Edits to a nanobody against a Colwelliaceae DGC domain protein

Target, the DGC domain protein from Colwelliaceae: MSNVHKLSKIISDEKNCKPIVYSCSGCSNLAQMAHNISLTLDGDGIAEMSCVAGVVGKIEPIMAMANSGRPIIAIDGCALGCTKACLDKSGIKTDHYFKISDLGFEKRDKWDDSLTENTVAMKSVYASLIEAGIGFTQ

Starting nanobody, numbered sequentially along the chain: EVQLVESGGGLVQPGGSLRLSCAASGGTFSIYAMGWFRQAPGKEREFVAAIYLKSGIPAYADSVKGRFTISADNSKNTAYLQMNSLKPEDTAVYYCAKRDAGNRVDWGQGTLVTVSS

All structures and effects on binding described here were computed, and none has been tested experimentally.

The first variant carried P58E in CDR2, and the predicted complex stayed about as strong as before. P58 had made no steady contact, and the glutamate only grazed target K123, so the opposite charges apparently gained little. The pose shifted, moving framework F47 from target T137 to I130 and costing binder Y52 its hydrogen bond to the target F136 backbone. The starting design remained the parent sequence.

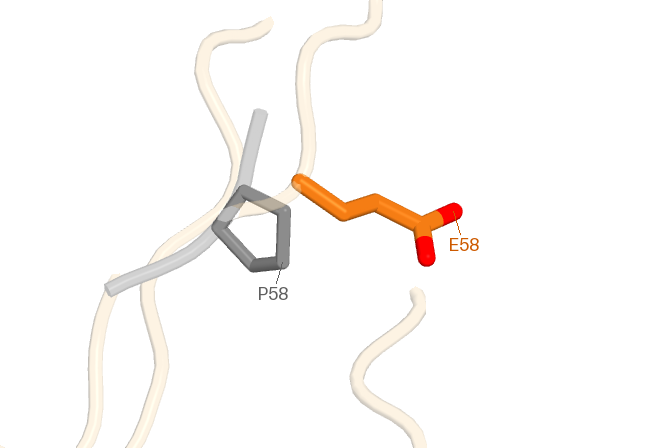
P58E, with no target residue near enough to draw; close-ups show old side chains in gray, new ones in orange and target residues in blue. The close-ups each come from a single predicted structure, whose polar contacts are dashed; the text follows the consensus of the predictions, so the two can differ.

With I57V/P58E/R104E in place, predicted binding was stronger than for the parent sequence. In CDR2, the shorter V57 kept the isoleucine's packing against target helix residues M122 and Y126 but gave up K123, which E58 brushed. Position 104 in CDR3 made no steady contact either way. The pose shifted again, bringing framework F37 onto target T137 and F47 onto A127 and I130. Since P58E alone had been neutral, the gain probably needed at least one of the other edits, though neither was isolated. All three were carried forward.

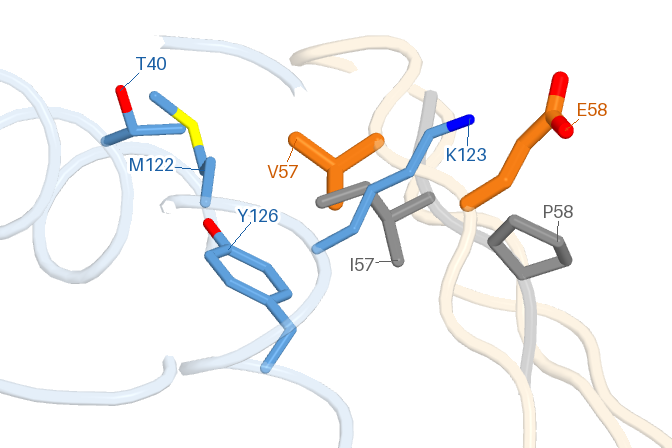
I57V and P58E beside target T40, M122, K123 and Y126.

Against this new parent sequence, the K54Y variant lost on predicted affinity. The CDR2 lysine had only skimmed target G43 and D44, whereas the tyrosine packed against both and hydrogen-bonded to D44 through its backbone. Elsewhere, binder F47 lost target A127 and E131, and binder A59 lost Y126. The local gain may have come at the expense of seating along that helix, and the edit was dropped.

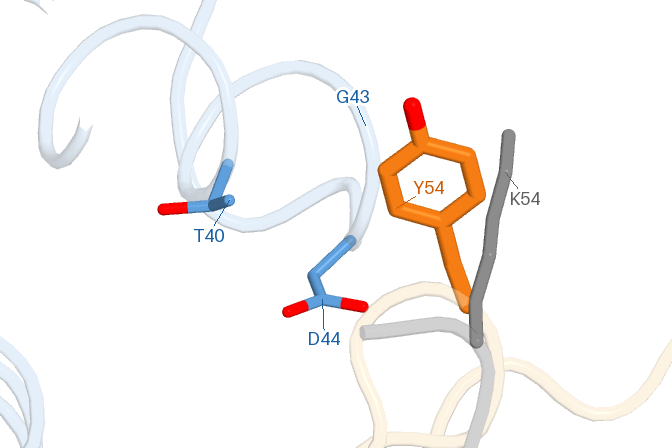
K54Y beside target T40, G43 and D44.

In the G35E/A97V/R99K variant, the modeled association was weaker than in the parent sequence. In CDR1, where glycine had hardly reached target F136, E35 packed against F136 and T137 and hydrogen-bonded to T137. In CDR3, V97 lost the alanine's packing on target F136. K99 kept a hydrogen bond to the target G135 backbone but lost the arginine's bond to Q138 and its packing on G135 and F136. The pose shifted, and binder F47 left target A127 and I130. The new polar contacts apparently could not offset the lost packing, although no single edit could be blamed. None was kept.

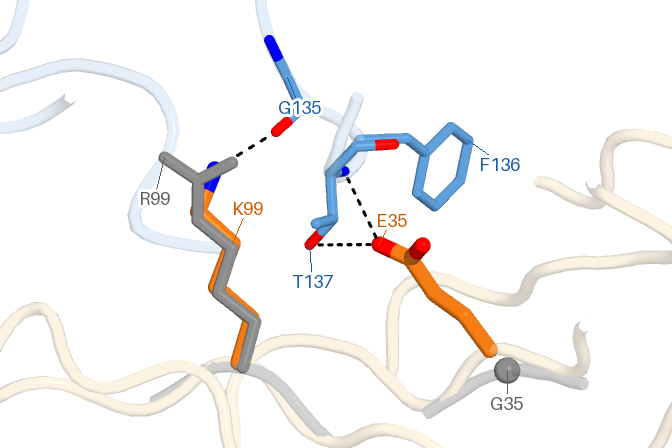
R99K and G35E near target G135, F136 and T137, with the old binder laid onto the new pose.

Y52G was predicted to be highly unfavorable for binding. This CDR2 tyrosine had packed against target D44, I46, Y126 and I130 and hydrogen-bonded to the G135 backbone. With glycine there, no reliable pose emerged. The ring had bridged separate stretches of the target, and removing it probably left a cavity at the heart of the interface.

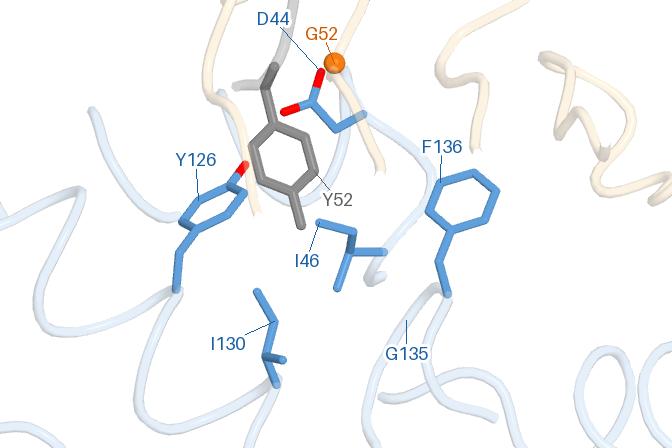
Y52G among target D44, I46, Y126, I130, G135 and F136.

S55N, also in CDR2, brought a large predicted loss in complex formation. The serine had hydrogen-bonded to target D44 through both its backbone and its hydroxyl, and the asparagine variant could not be placed with confidence. Asparagine can also donate hydrogen bonds, but its longer side chain may not have matched the spacing to the carboxylate.

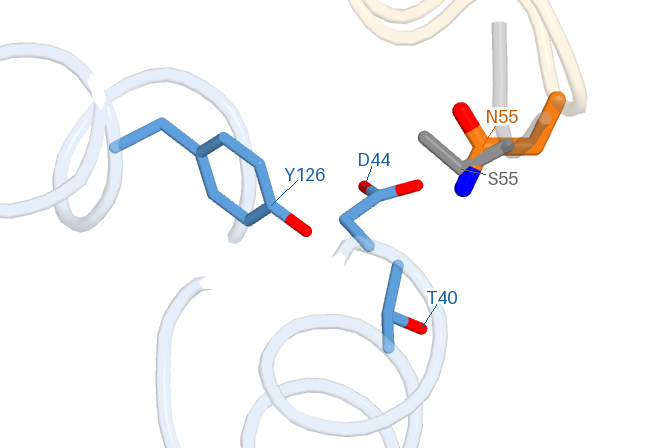
S55N near target T40, D44 and Y126, with the variant laid onto the earlier design's pose.

Owing to S55A, the predicted complex weakened sharply, again with no dependable pose. Alanine fits wherever serine does but lacks the hydroxyl, so bulk could not explain this result. Together, the two substitutions suggested that target D44 needed a donor of just the serine's reach. S55 stayed.

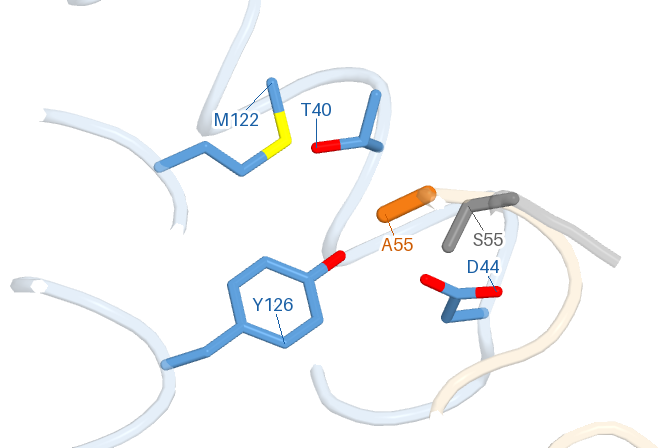
S55A near target T40, D44, M122 and Y126.

With Y52F in place, computed binding was stronger than for the parent sequence. Phenylalanine gave up the hydrogen bond to the target G135 backbone, kept the packing against D44, I46, Y126 and I130, and added F136. The gain came even though binder F37 lost target T137 and binder R99 lost F136 and its bond to Q138. Read alongside Y52G, this suggested that the largely hydrophobic site valued the ring and was better off without a hydroxyl to bury. Y52F was carried forward.

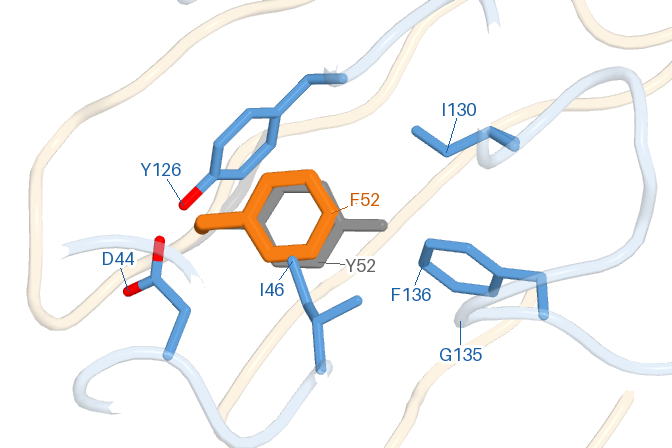
Y52F among target D44, I46, Y126, I130, G135 and F136.

The A50G/R99Y/A101S variant lost heavily to the parent sequence on predicted affinity. In CDR2, removing the A50 methyl reduced packing on target F136 to a glancing touch. R99 had hydrogen-bonded to the target backbone at both G45 and G135; the tyrosine kept the G45 bond and packed against I11 and G45, but let go of G135. In CDR3, S101 lost the alanine's faint contacts with target K18 and G45. The binder took a different pose, perhaps because its hold on the G135 and F136 loop had loosened in two places. All three edits were discarded.

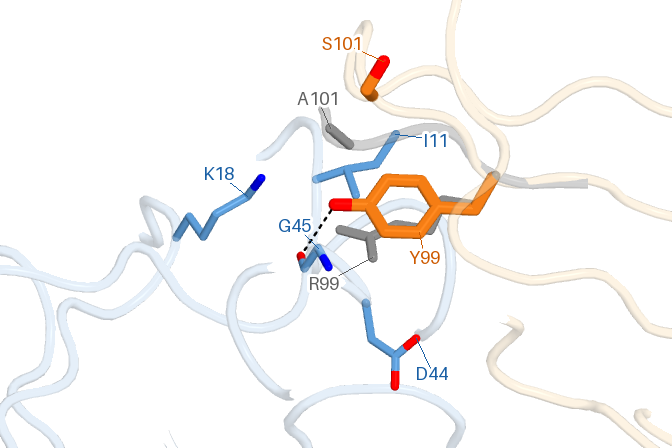
R99Y and A101S near target I11, K18, D44 and G45, with the old binder laid onto the new pose.

In the R99Q variant, the predicted interaction was far weaker than in the parent sequence. Glutamine packed against target G135 and F136 but made neither of the arginine's backbone hydrogen bonds. This single edit suggested that the long side chain and its multiple donors mattered because they tied two target loops together, which packing could not replace. R99 was retained.

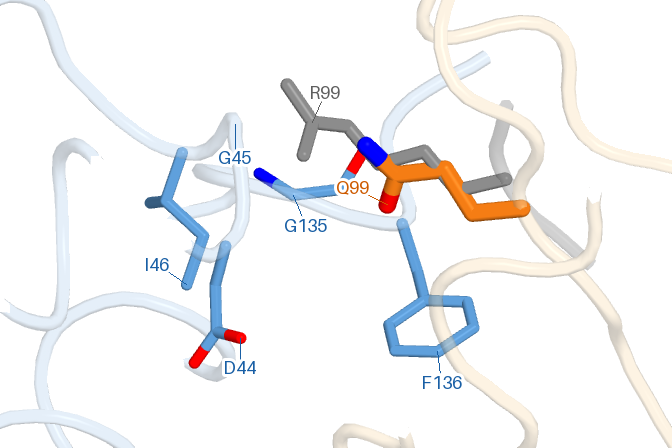
R99Q near target D44, G45, I46, G135 and F136.

Y32L, in CDR1, was favorable for predicted binding. The tyrosine had lightly touched target G43 and D44, and the leucine touched D44 and G45 just as lightly. These marginal contacts did not explain the gain. The edit joined the parent sequence.

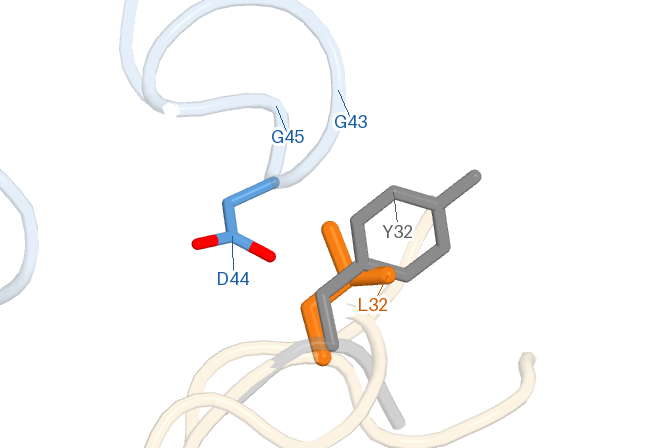
Y32L beside target G43, D44 and G45.

V105T, in CDR3, produced a predicted gain in complex formation. Valine had packed only against target F136. Threonine kept that contact, added packing on T137, and hydrogen-bonded to both the backbone and the side chain of T137. Framework W107 also gained a bond to the T137 backbone, and binder R99 regained F136. Threonine is nearly the shape of valine, so it probably supplied a polar partner without disturbing the fit. V105T was carried forward.

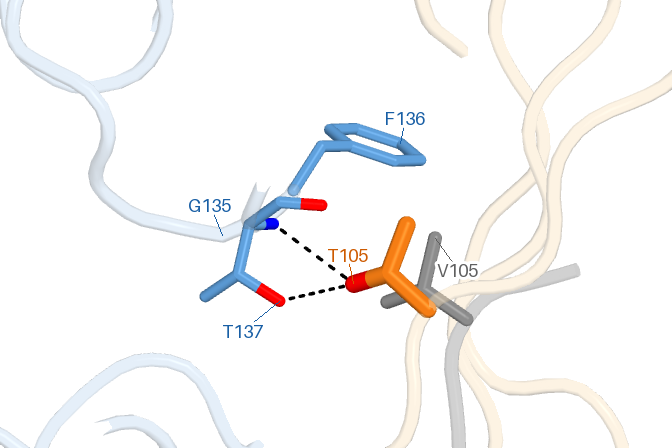
V105T beside target G135, F136 and T137.

Owing to L32K/A50V/A59L, the modeled complex weakened. K32 firmed up the leucine's light contacts with target D44 and G45 and hydrogen-bonded to the G43 backbone. V50 packed against target F136 as alanine had. In CDR2, L59 kept target Y126 but traded A127 for K123 and I130. Although binder F37, F47 and F52 gained contacts along the target loop from G135 to T137, F37 and F47 both lost I130, and F47 also lost A127. The larger side chains may have pushed the framework off the helix, but the edits were not separated. None was kept.

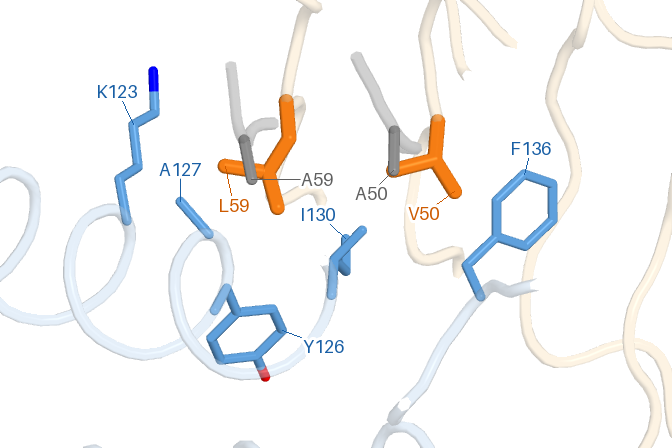
A59L and A50V near target K123, Y126, A127, I130 and F136.

With L32E/K54S/E58L in place, predicted binding was about the same as for the parent sequence. Each new side chain brushed the same target residues as the old one: D44 and G45 from position 32, G43 and D44 from 54, and K123 from 58. Binder R99 gained packing on target I46. Three changes in charge had little net effect, which suggested tolerant positions at the rim, though opposing effects could have canceled. The parent sequence was unchanged.

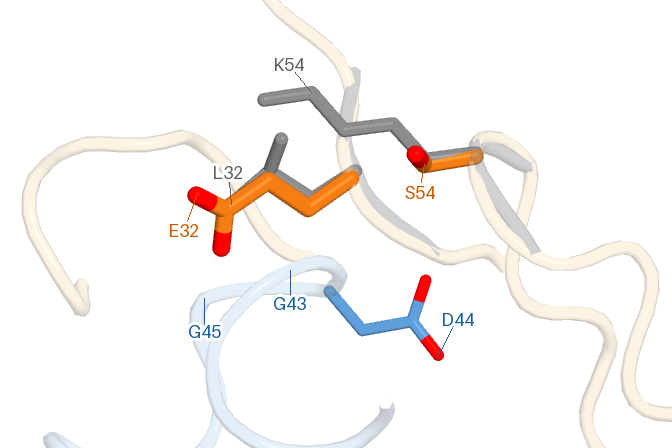
L32E and K54S beside target G43, D44 and G45.

Against the parent sequence, the A33W/F52Y/S55T variant lost by a wide margin on predicted affinity and gave no credible pose. A33 in CDR1 had packed against target F136, where tryptophan may have found no room. The other edits returned a hydroxyl to the ring lying against target I46, Y126 and I130, and added a methyl to the serine that bonded to target D44. Any of the three could have contributed, and all were dropped.

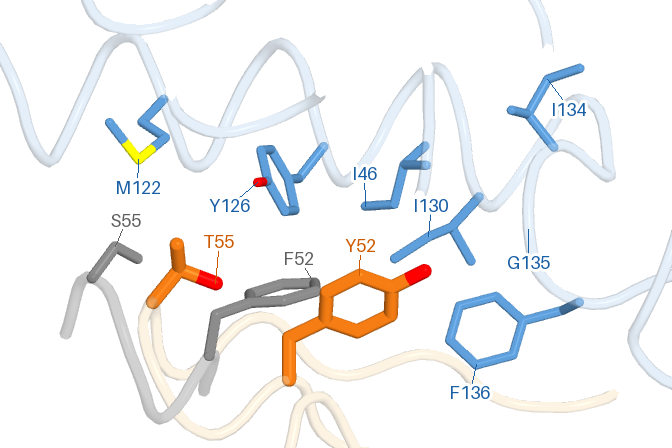
F52Y and S55T near target I46, M122, Y126, I130 and F136.

In the variant with F52Y alone, the computed association was weaker than in the parent sequence. Tyrosine kept target D44, I46 and Y126 but lost I130 and formed no hydrogen bond in return, while binder R99 lost target F136. This confirmed the modeled preference for phenylalanine. The milder loss also implied that A33W, S55T or both had contributed to the preceding collapse. F52 stayed.

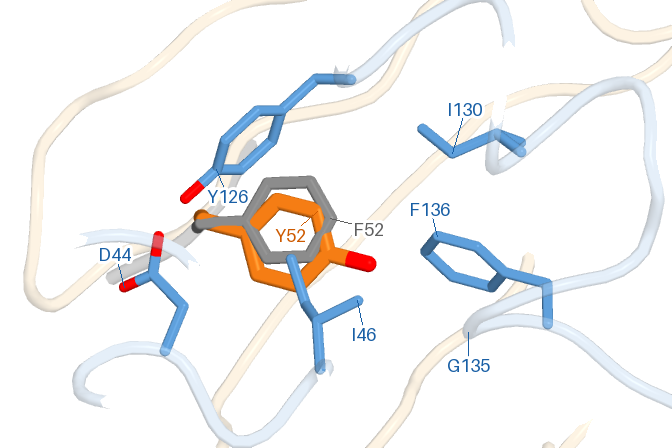
F52Y among target D44, I46, Y126, I130, G135 and F136.

The best design overall carried Y32L/Y52F/I57V/P58E/R104E/V105T. It was predicted to bind far better than the starting nanobody, with a confidently modeled interface.

Final sequence: EVQLVESGGGLVQPGGSLRLSCAASGGTFSILAMGWFRQAPGKEREFVAAIFLKSGVEAYADSVKGRFTISADNSKNTAYLQMNSLKPEDTAVYYCAKRDAGNETDWGQGTLVTVSS

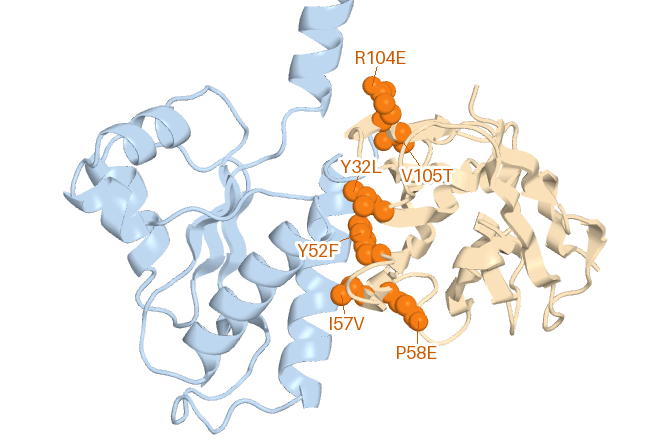
The final complex, with the target in pale blue, the binder in pale orange and side chains that differ from the start as orange spheres.

For this target, the predictions favored a hydrophobic core secured by a few precise hydrogen bonds. Binder position 52 needed an aromatic ring, preferably phenylalanine, against target I46, Y126 and I130. Serine at 55 suited target D44, arginine at 99 linked the target backbone at G45 and G135, and threonine at 105 paired with target T137. Binder A33, A50 and A97 packed around target F136, while F37, F47, V57 and A59 covered the target helix from M122 to E131. Positions 32, 54 and 58 appeared more tolerant, although leucine was preferred to tyrosine at 32, and tyrosine was disfavored at 54.

The predictions argued against removing the ring at 52 or replacing S55 or R99. They also suggested caution in enlarging the alanines at 33, 50, 59 and 97, though those changes were only tried in combination. Above all, they disfavored new local contacts that came at the cost of framework packing on target A127 and I130.